Swapping side chains on a minibinder for phenylalanyl-tRNA synthetase

The target is the phenylalanyl-tRNA synthetase alpha chain from Amycolatopsis.

Target sequence: MSALPPVRRDLSIAVAAEDRAEDLGDRVRTALGEDADLVESVEIRHETPCAQLPQQALARLGAERHQKNLLVRLVLRPLDRTLSDAEANVLRDRAYAALHQGTEHQWSGSQPPQRKRGEAPGSRDSGFR

Starting binder: DERRLLKELLRIMRPIQRVIERIEETGRITEEDVSKLYDLKEQLLELLEKSAGEEGERSEVVAVVASLLLIVTEFIAAYRDENEEEEEED

Co-folded model of the target and the binder:
Amino acid sequence: MSALPPVRRDLSIAVAAEDRAEDLGDRVRTALGEDADLVESVEIRHETPCAQLPQQALARLGAERHQKNLLVRLVLRPLDRTLSDAEANVLRDRAYAALHQGTEHQWSGSQPPQRKRGEAPGSRDSGFR
Amino acid sequence: DERRLLKELLRIMRPIQRVIERIEETGRITEEDVSKLYDLKEQLLELLEKSAGEEGERSEVVAVVASLLLIVTEFIAAYRDENEEEEEED
């Protein structure tokens, strides 16, 4: 029973057309192992058949037309302490790797826009100021 | 009416473009930017729901809306990553 506020992270992924919310939740919890207790829910916000996506979107996902694109919301609820953004982002990335069935990742560790581009974790860890 | 759906789509797209352009120019995403993008994302979801009830022209609207949802999700994710770091220019 946790009174701490939940942390939410959205993912846009490609999965098999038959995948259901229960299957996705199971995959996330399996992938997170010891941290699975933090996962309150895996919610599907919207799904779009990949056949309806433009070619650029398919390329971003590395997805095929028979798949579907899901907008998924992870709800993470810590038990004893506040979950930091850094911790939540690590869990998000692990969940993404476990769920996404496309051959390309949307943000390979960095934001697509060029202005802030650097090595995502290395550049930030090095201190850029 | 299909023309009205497209007009509504353009009305949602313009503020999204402005927010993204501002983020790209400044290199920063603010909580206000995130709040605006979440609101616009909800509007895209509502438009997608309306489009799902119509046939034909819905494919073009669905394609654009789905692409925008991907892009907005990426920008919100970047906000979360930047909040991990101390990035002060101002």

All structures and binding effects here are model predictions, so experiments might show something different.

The first step is R80W/E84R, which I read as a non-event for predicted binding. On the binder's third helix, Trp80 removes a positive charge beside the target's Arg9 and keeps a backbone hydrogen bond to its Asn89. Binder Arg84 still touches target Asp85 but leaves Ala86. The pose shifts to no net benefit, and the starting sequence remains the working design.

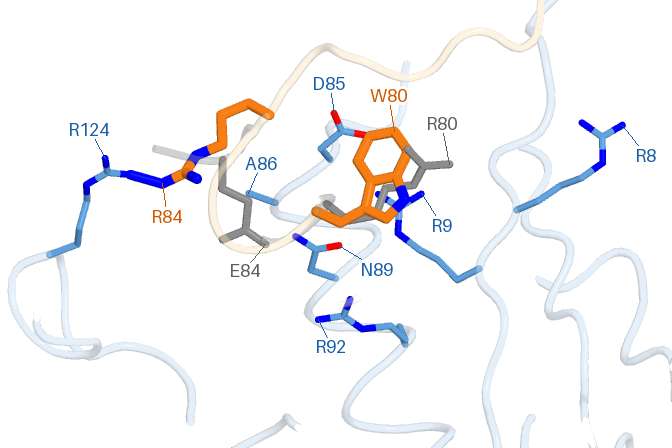
R80W/E84R near target Arg9, Asp85 and Asn89, with old side chains gray, new ones orange and target residues blue. Throughout, dashed lines are the polar contacts of just the one model drawn; a bond that most other predictions lack is treated as absent in the text.

If F75Y/A78R is introduced, binding is predicted to improve. The contacts don't readily explain why: neither ring at binder position 75 steadily touches the target, and Arg78 only grazes target Trp107. The binder does resettle, bringing its Ile71 against target Arg60, so the effect may be indirect. Both swaps join the working design.

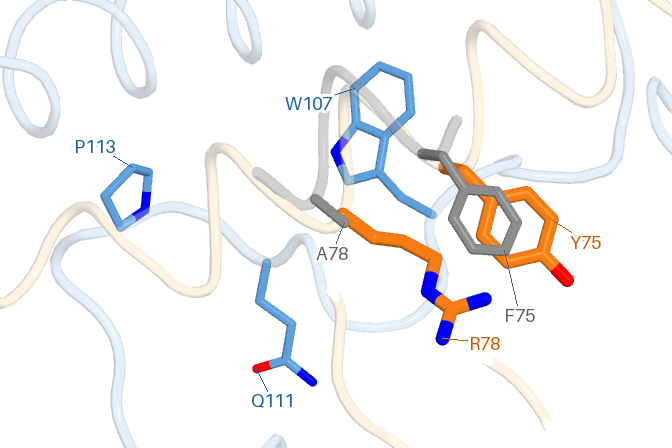
F75Y/A78R with target Trp107, Gln111 and Pro113.

With L48W/L69M/N83A included, the binder is expected to underperform the working design. Its Trp48 adds a hydrogen bond to target His46, and its Met69 settles against His46 and Leu71, while its Ala83 gives up a faint touch on Asp85. The pose moves, and the added contact brings no advantage. All three are dropped.

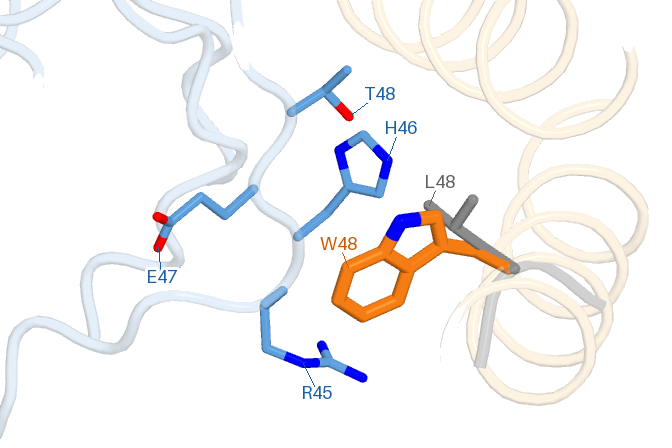
L48W beside target His46 and Glu47.

Next comes S67I/R80I, and its modelled consequence for complex formation is a loss. Binder Ile67 rests on target Pro54, Gln56 and Ala57, a patch serine hardly reached. Binder Ile80 stays against target Arg9, but the shifted pose lacks the backbone hydrogen bond to Asn89, which may be part of the cost. Neither swap is kept.

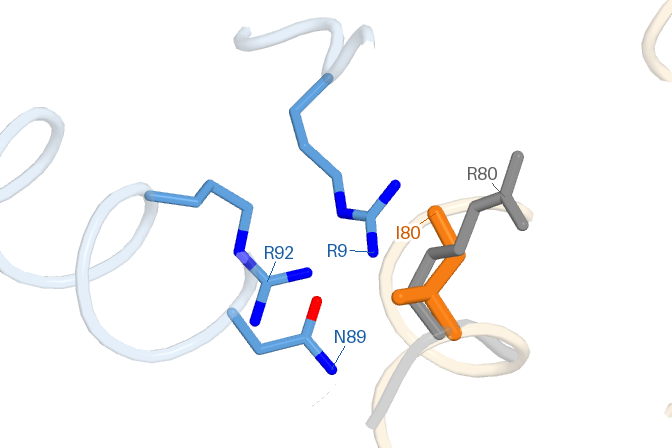
R80I with target Arg9, Asn89 and Arg92.

According to the model, S67N/E84M appears to compromise binding. Binder Asn67 puts a polar amide against the target's nonpolar Pro54 and Ala57. Binder Met84 keeps target Ala86 but loses glutamate's contact with Asp85 and hydrogen bond to Asn89. Either swap could be responsible, and both are discarded.

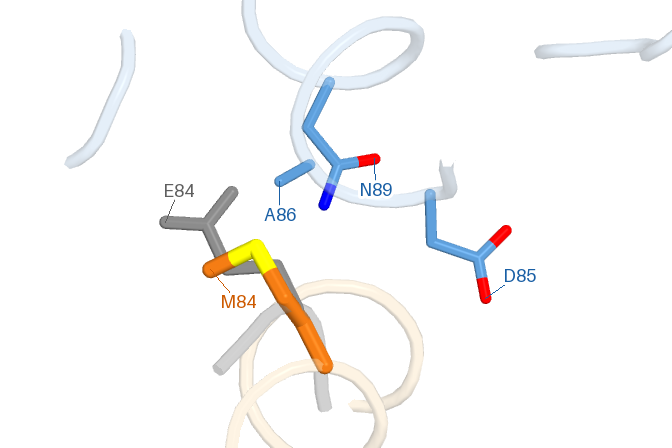
E84M near target Asp85, Ala86 and Asn89.

The way I see it, L70R/E74R is a large loss for predicted binding. Binder Leu70 had nestled against target Ala57, Arg60 and Leu61, and binder Glu74 had formed a salt bridge with that same arginine. The variant cannot be placed reliably, plausibly because Arg60 repels the new positive charges. The working design stands.

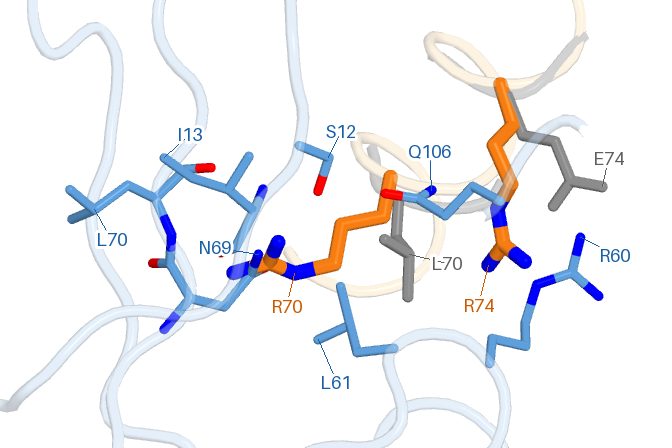
L70R/E74R laid onto the earlier design's pose, with target Arg60, Leu61 and Gln106.

If E24S/L45Y/D81N goes in, computed binding stays about the same. Binder position 24 has no lasting contact either way. On the second helix, Tyr45 gains a hydrogen bond to target Asp10, but binder Asn81 has only a hydrogen bond to target Arg92 where aspartate had a salt bridge. Binder Glu42 also loses its bridge to target Arg45. Gains and losses may cancel, and nothing carries forward.

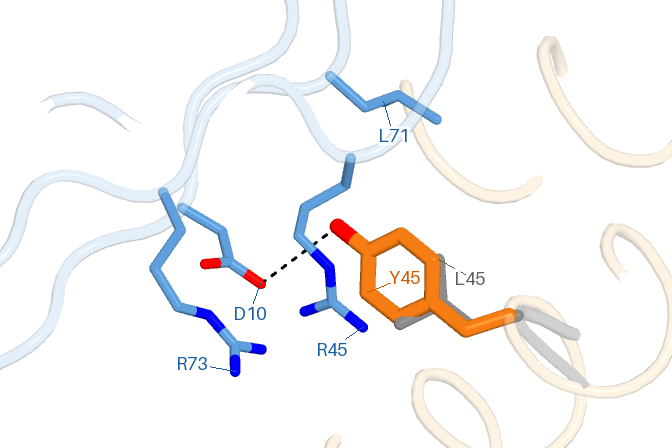
L45Y near target Asp10, Arg45 and Leu71, with the old binder laid onto the new pose.

As long as S67L/A77N/R80H is included, the binder is predicted to outbind the working design. Its Leu67 covers target Pro54, Gln56 and Ala57. Its Asn77 keeps alanine's contact with target Trp107 and adds hydrogen bonds to Arg92 and the Asp10 backbone, a natural job for an amide that both donates and accepts. Binder His80, usually uncharged, probably eases repulsion from target Arg9 while preserving the backbone bond to Asn89. The credit cannot be divided, and all three are adopted.

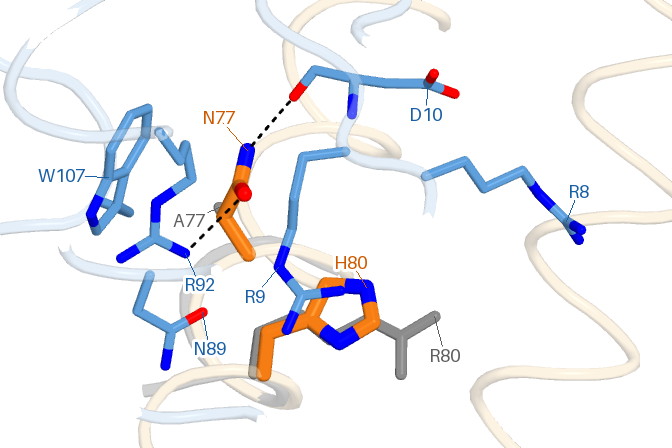
A77N/R80H among target Arg9, Asp10, Asn89, Arg92 and Trp107.

For E74A/D81E/E87Q, the modelled effect on complex formation is no real difference. Binder Ala74 surrenders the salt bridge to target Arg60, suggesting that bridge is dispensable. Binder Glu81 still pairs with target Arg92 but approaches the negative Asp93, and binder Gln87 sheds both a hydrogen bond and a charge conflict with target Asp85. The working design is unchanged.

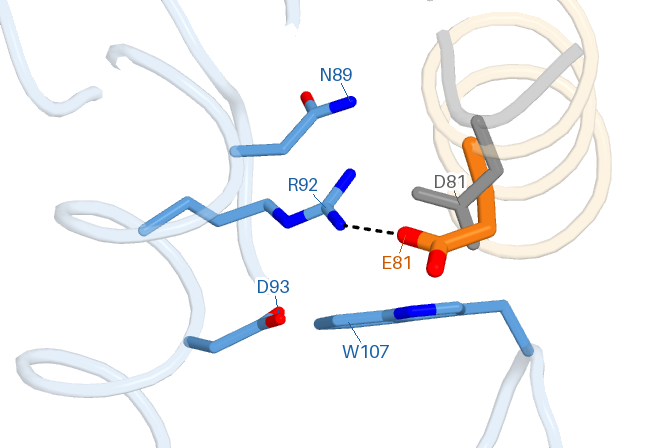
D81E beside target Arg92 and Asp93.

Going by the prediction, L48M/V62T/E84S appears neutral. Binder Met48 leans on target His46 as leucine did, and binder position 62 had little contact to lose. Binder Ser84 keeps target Ala86 without the hydrogen bond to Asn89, so losing that bond probably doesn't explain the S67N/E84M setback alone. These swaps are left behind.

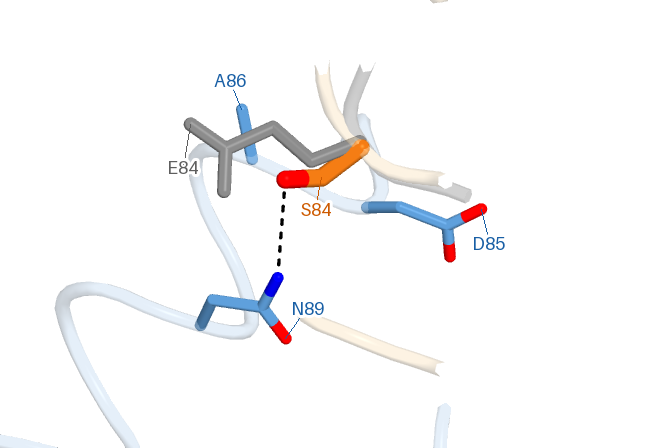
E84S with target Asp85, Ala86 and Asn89.

To my eye, N77L/E84L is a major loss for predicted binding. No trustworthy pose emerges, but leucine side chains cannot make the hydrogen bonds that binder Asn77 and Glu84 supplied. Since position 84 has tolerated other residues, I suspect position 77, where a greasy group would face target Arg92 and the Asp10 backbone. The pair is rejected.

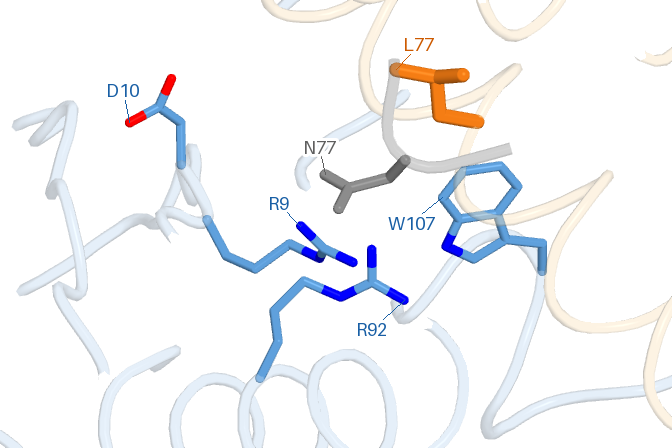
N77L with target Asp10, Arg92 and Trp107.

If the binder takes on L70Q/E74Q, binding is expected to hold roughly steady. Its Gln70 still lies against target Ala57 and Leu61 and adds a hydrogen bond to Asn69. Its Gln74 replaces the salt bridge with hydrogen bonds to target Arg60 and the Gln106 backbone. Neutral amides seem acceptable where arginines were not, though neither is retained.

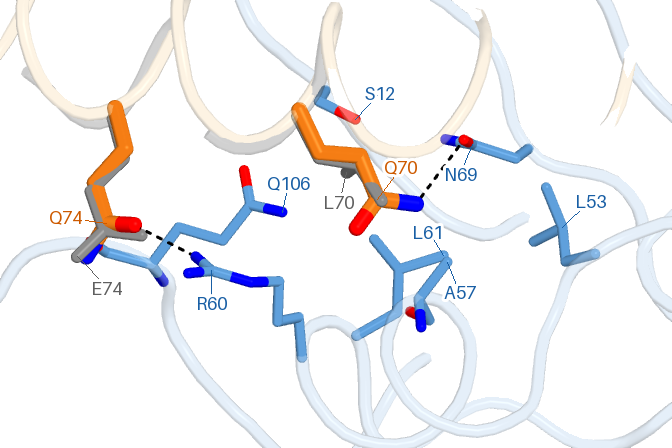
L70Q/E74Q among target Ala57, Arg60, Leu61, Asn69 and Gln106.

With A66F/L70K in place, the binder is predicted to fall far short of the working design. Its bulky Phe66 meets target Leu53 instead of Thr48, and its Lys70 leaves Ala57 and Leu61 to lie against Arg60. Binder Leu67, Ile71 and Thr73 each lose contact too. Positive charge at 70 is again a suspect, though crowding at 66 could also matter. Both are dropped.

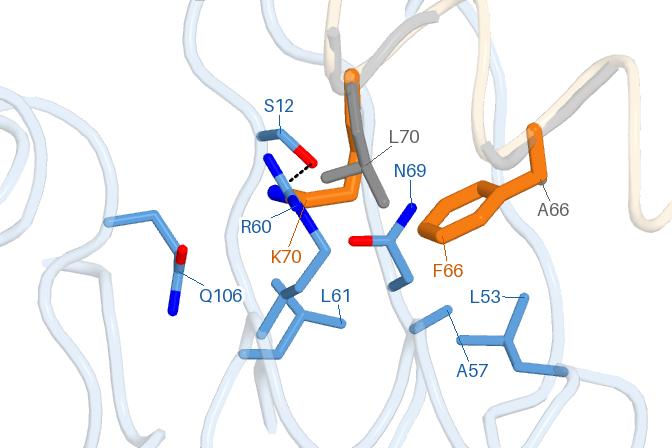
A66F/L70K near target Leu53, Ala57 and Arg60, with the old binder laid onto the new pose.

Now take T73F/N77Y, whose computed consequence for the complex is a heavy loss. Binder Phe73 trades target Leu71 for Ser12. Binder Tyr77 still bonds to the target's Asp10 backbone but no longer to Arg92. The pose shifts, breaking the bond from binder His80 to target Asn89 and bringing like charges together along the second helix. The rings may be too large here, and neither stays.

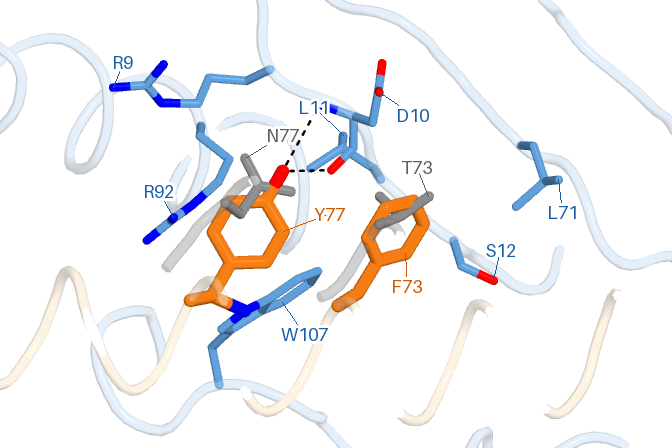
T73F/N77Y against target Asp10, Leu11, Ser12, Arg92 and Trp107.

Per the model, A63I/L67F appears to be neutral. Binder Phe67 covers the same target residues as leucine, Pro54, Gln56 and Ala57, while binder Ile63 only brushes the proline that alanine sat against. Extra bulk seems to buy nothing, so the working design is left alone.

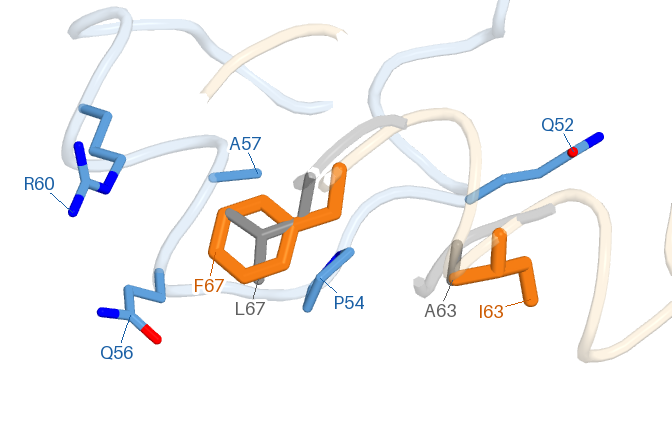
A63I/L67F near target Pro54, Gln56 and Ala57.

As I read it, K41Q/N83R is a gain for predicted binding. Binder Gln41 exchanges lysine's salt bridge to target Asp10 for hydrogen bonds to both Asp10 and Arg73, and touches Leu71. A neutral amide may suit that mix of charges. Binder Arg83 turns a hydrogen bond with target Asp85 into a salt bridge, and binder His80 picks up a hydrogen bond to target Arg9. Either swap could drive the gain, and both are kept.

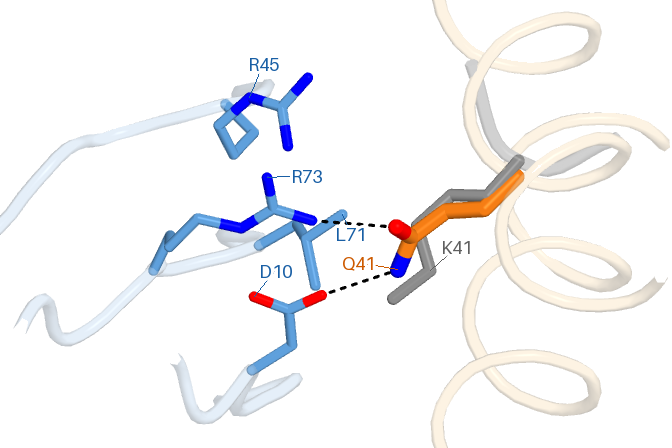
K41Q with target Asp10, Leu71 and Arg73.

The best design overall carries K41Q/S67L/F75Y/A77N/A78R/R80H/N83R. It is predicted to bind far better than the start, with a confidently modelled interface.

Final binder: DERRLLKELLRIMRPIQRVIERIEETGRITEEDVSKLYDLQEQLLELLEKSAGEEGERSEVVAVVALLLLIVTEYINRYHDEREEEEEED

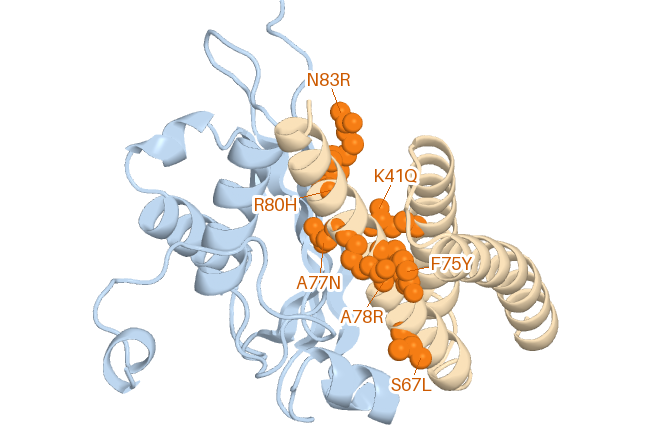
The whole final complex, with the target pale blue, the binder pale orange and side chains that differ from the start as orange spheres.

The predictions favor an interface carried by the binder's third helix and supported by its second. Because swaps came in groups, each preference is an inference. The target's charged patches seem to want matched polar partners: glutamine at binder position 41 for Asp10 and Arg73, asparagine at 77 for Arg92 and the Asp10 backbone, histidine at 80 for Arg9, and arginine at 83 for Asp85. The target surface from Pro54 to Leu61 suits leucine or phenylalanine at binder position 67 and an uncharged leucine or glutamine at 70. The binder's Tyr75 and Arg78 are favored together despite scant contact.

The predictions argue for keeping binder positions 66 and 73 small. Above all, they suggest avoiding positive charge facing target Arg60, and greasy or bulky replacements for the binder's Asn77.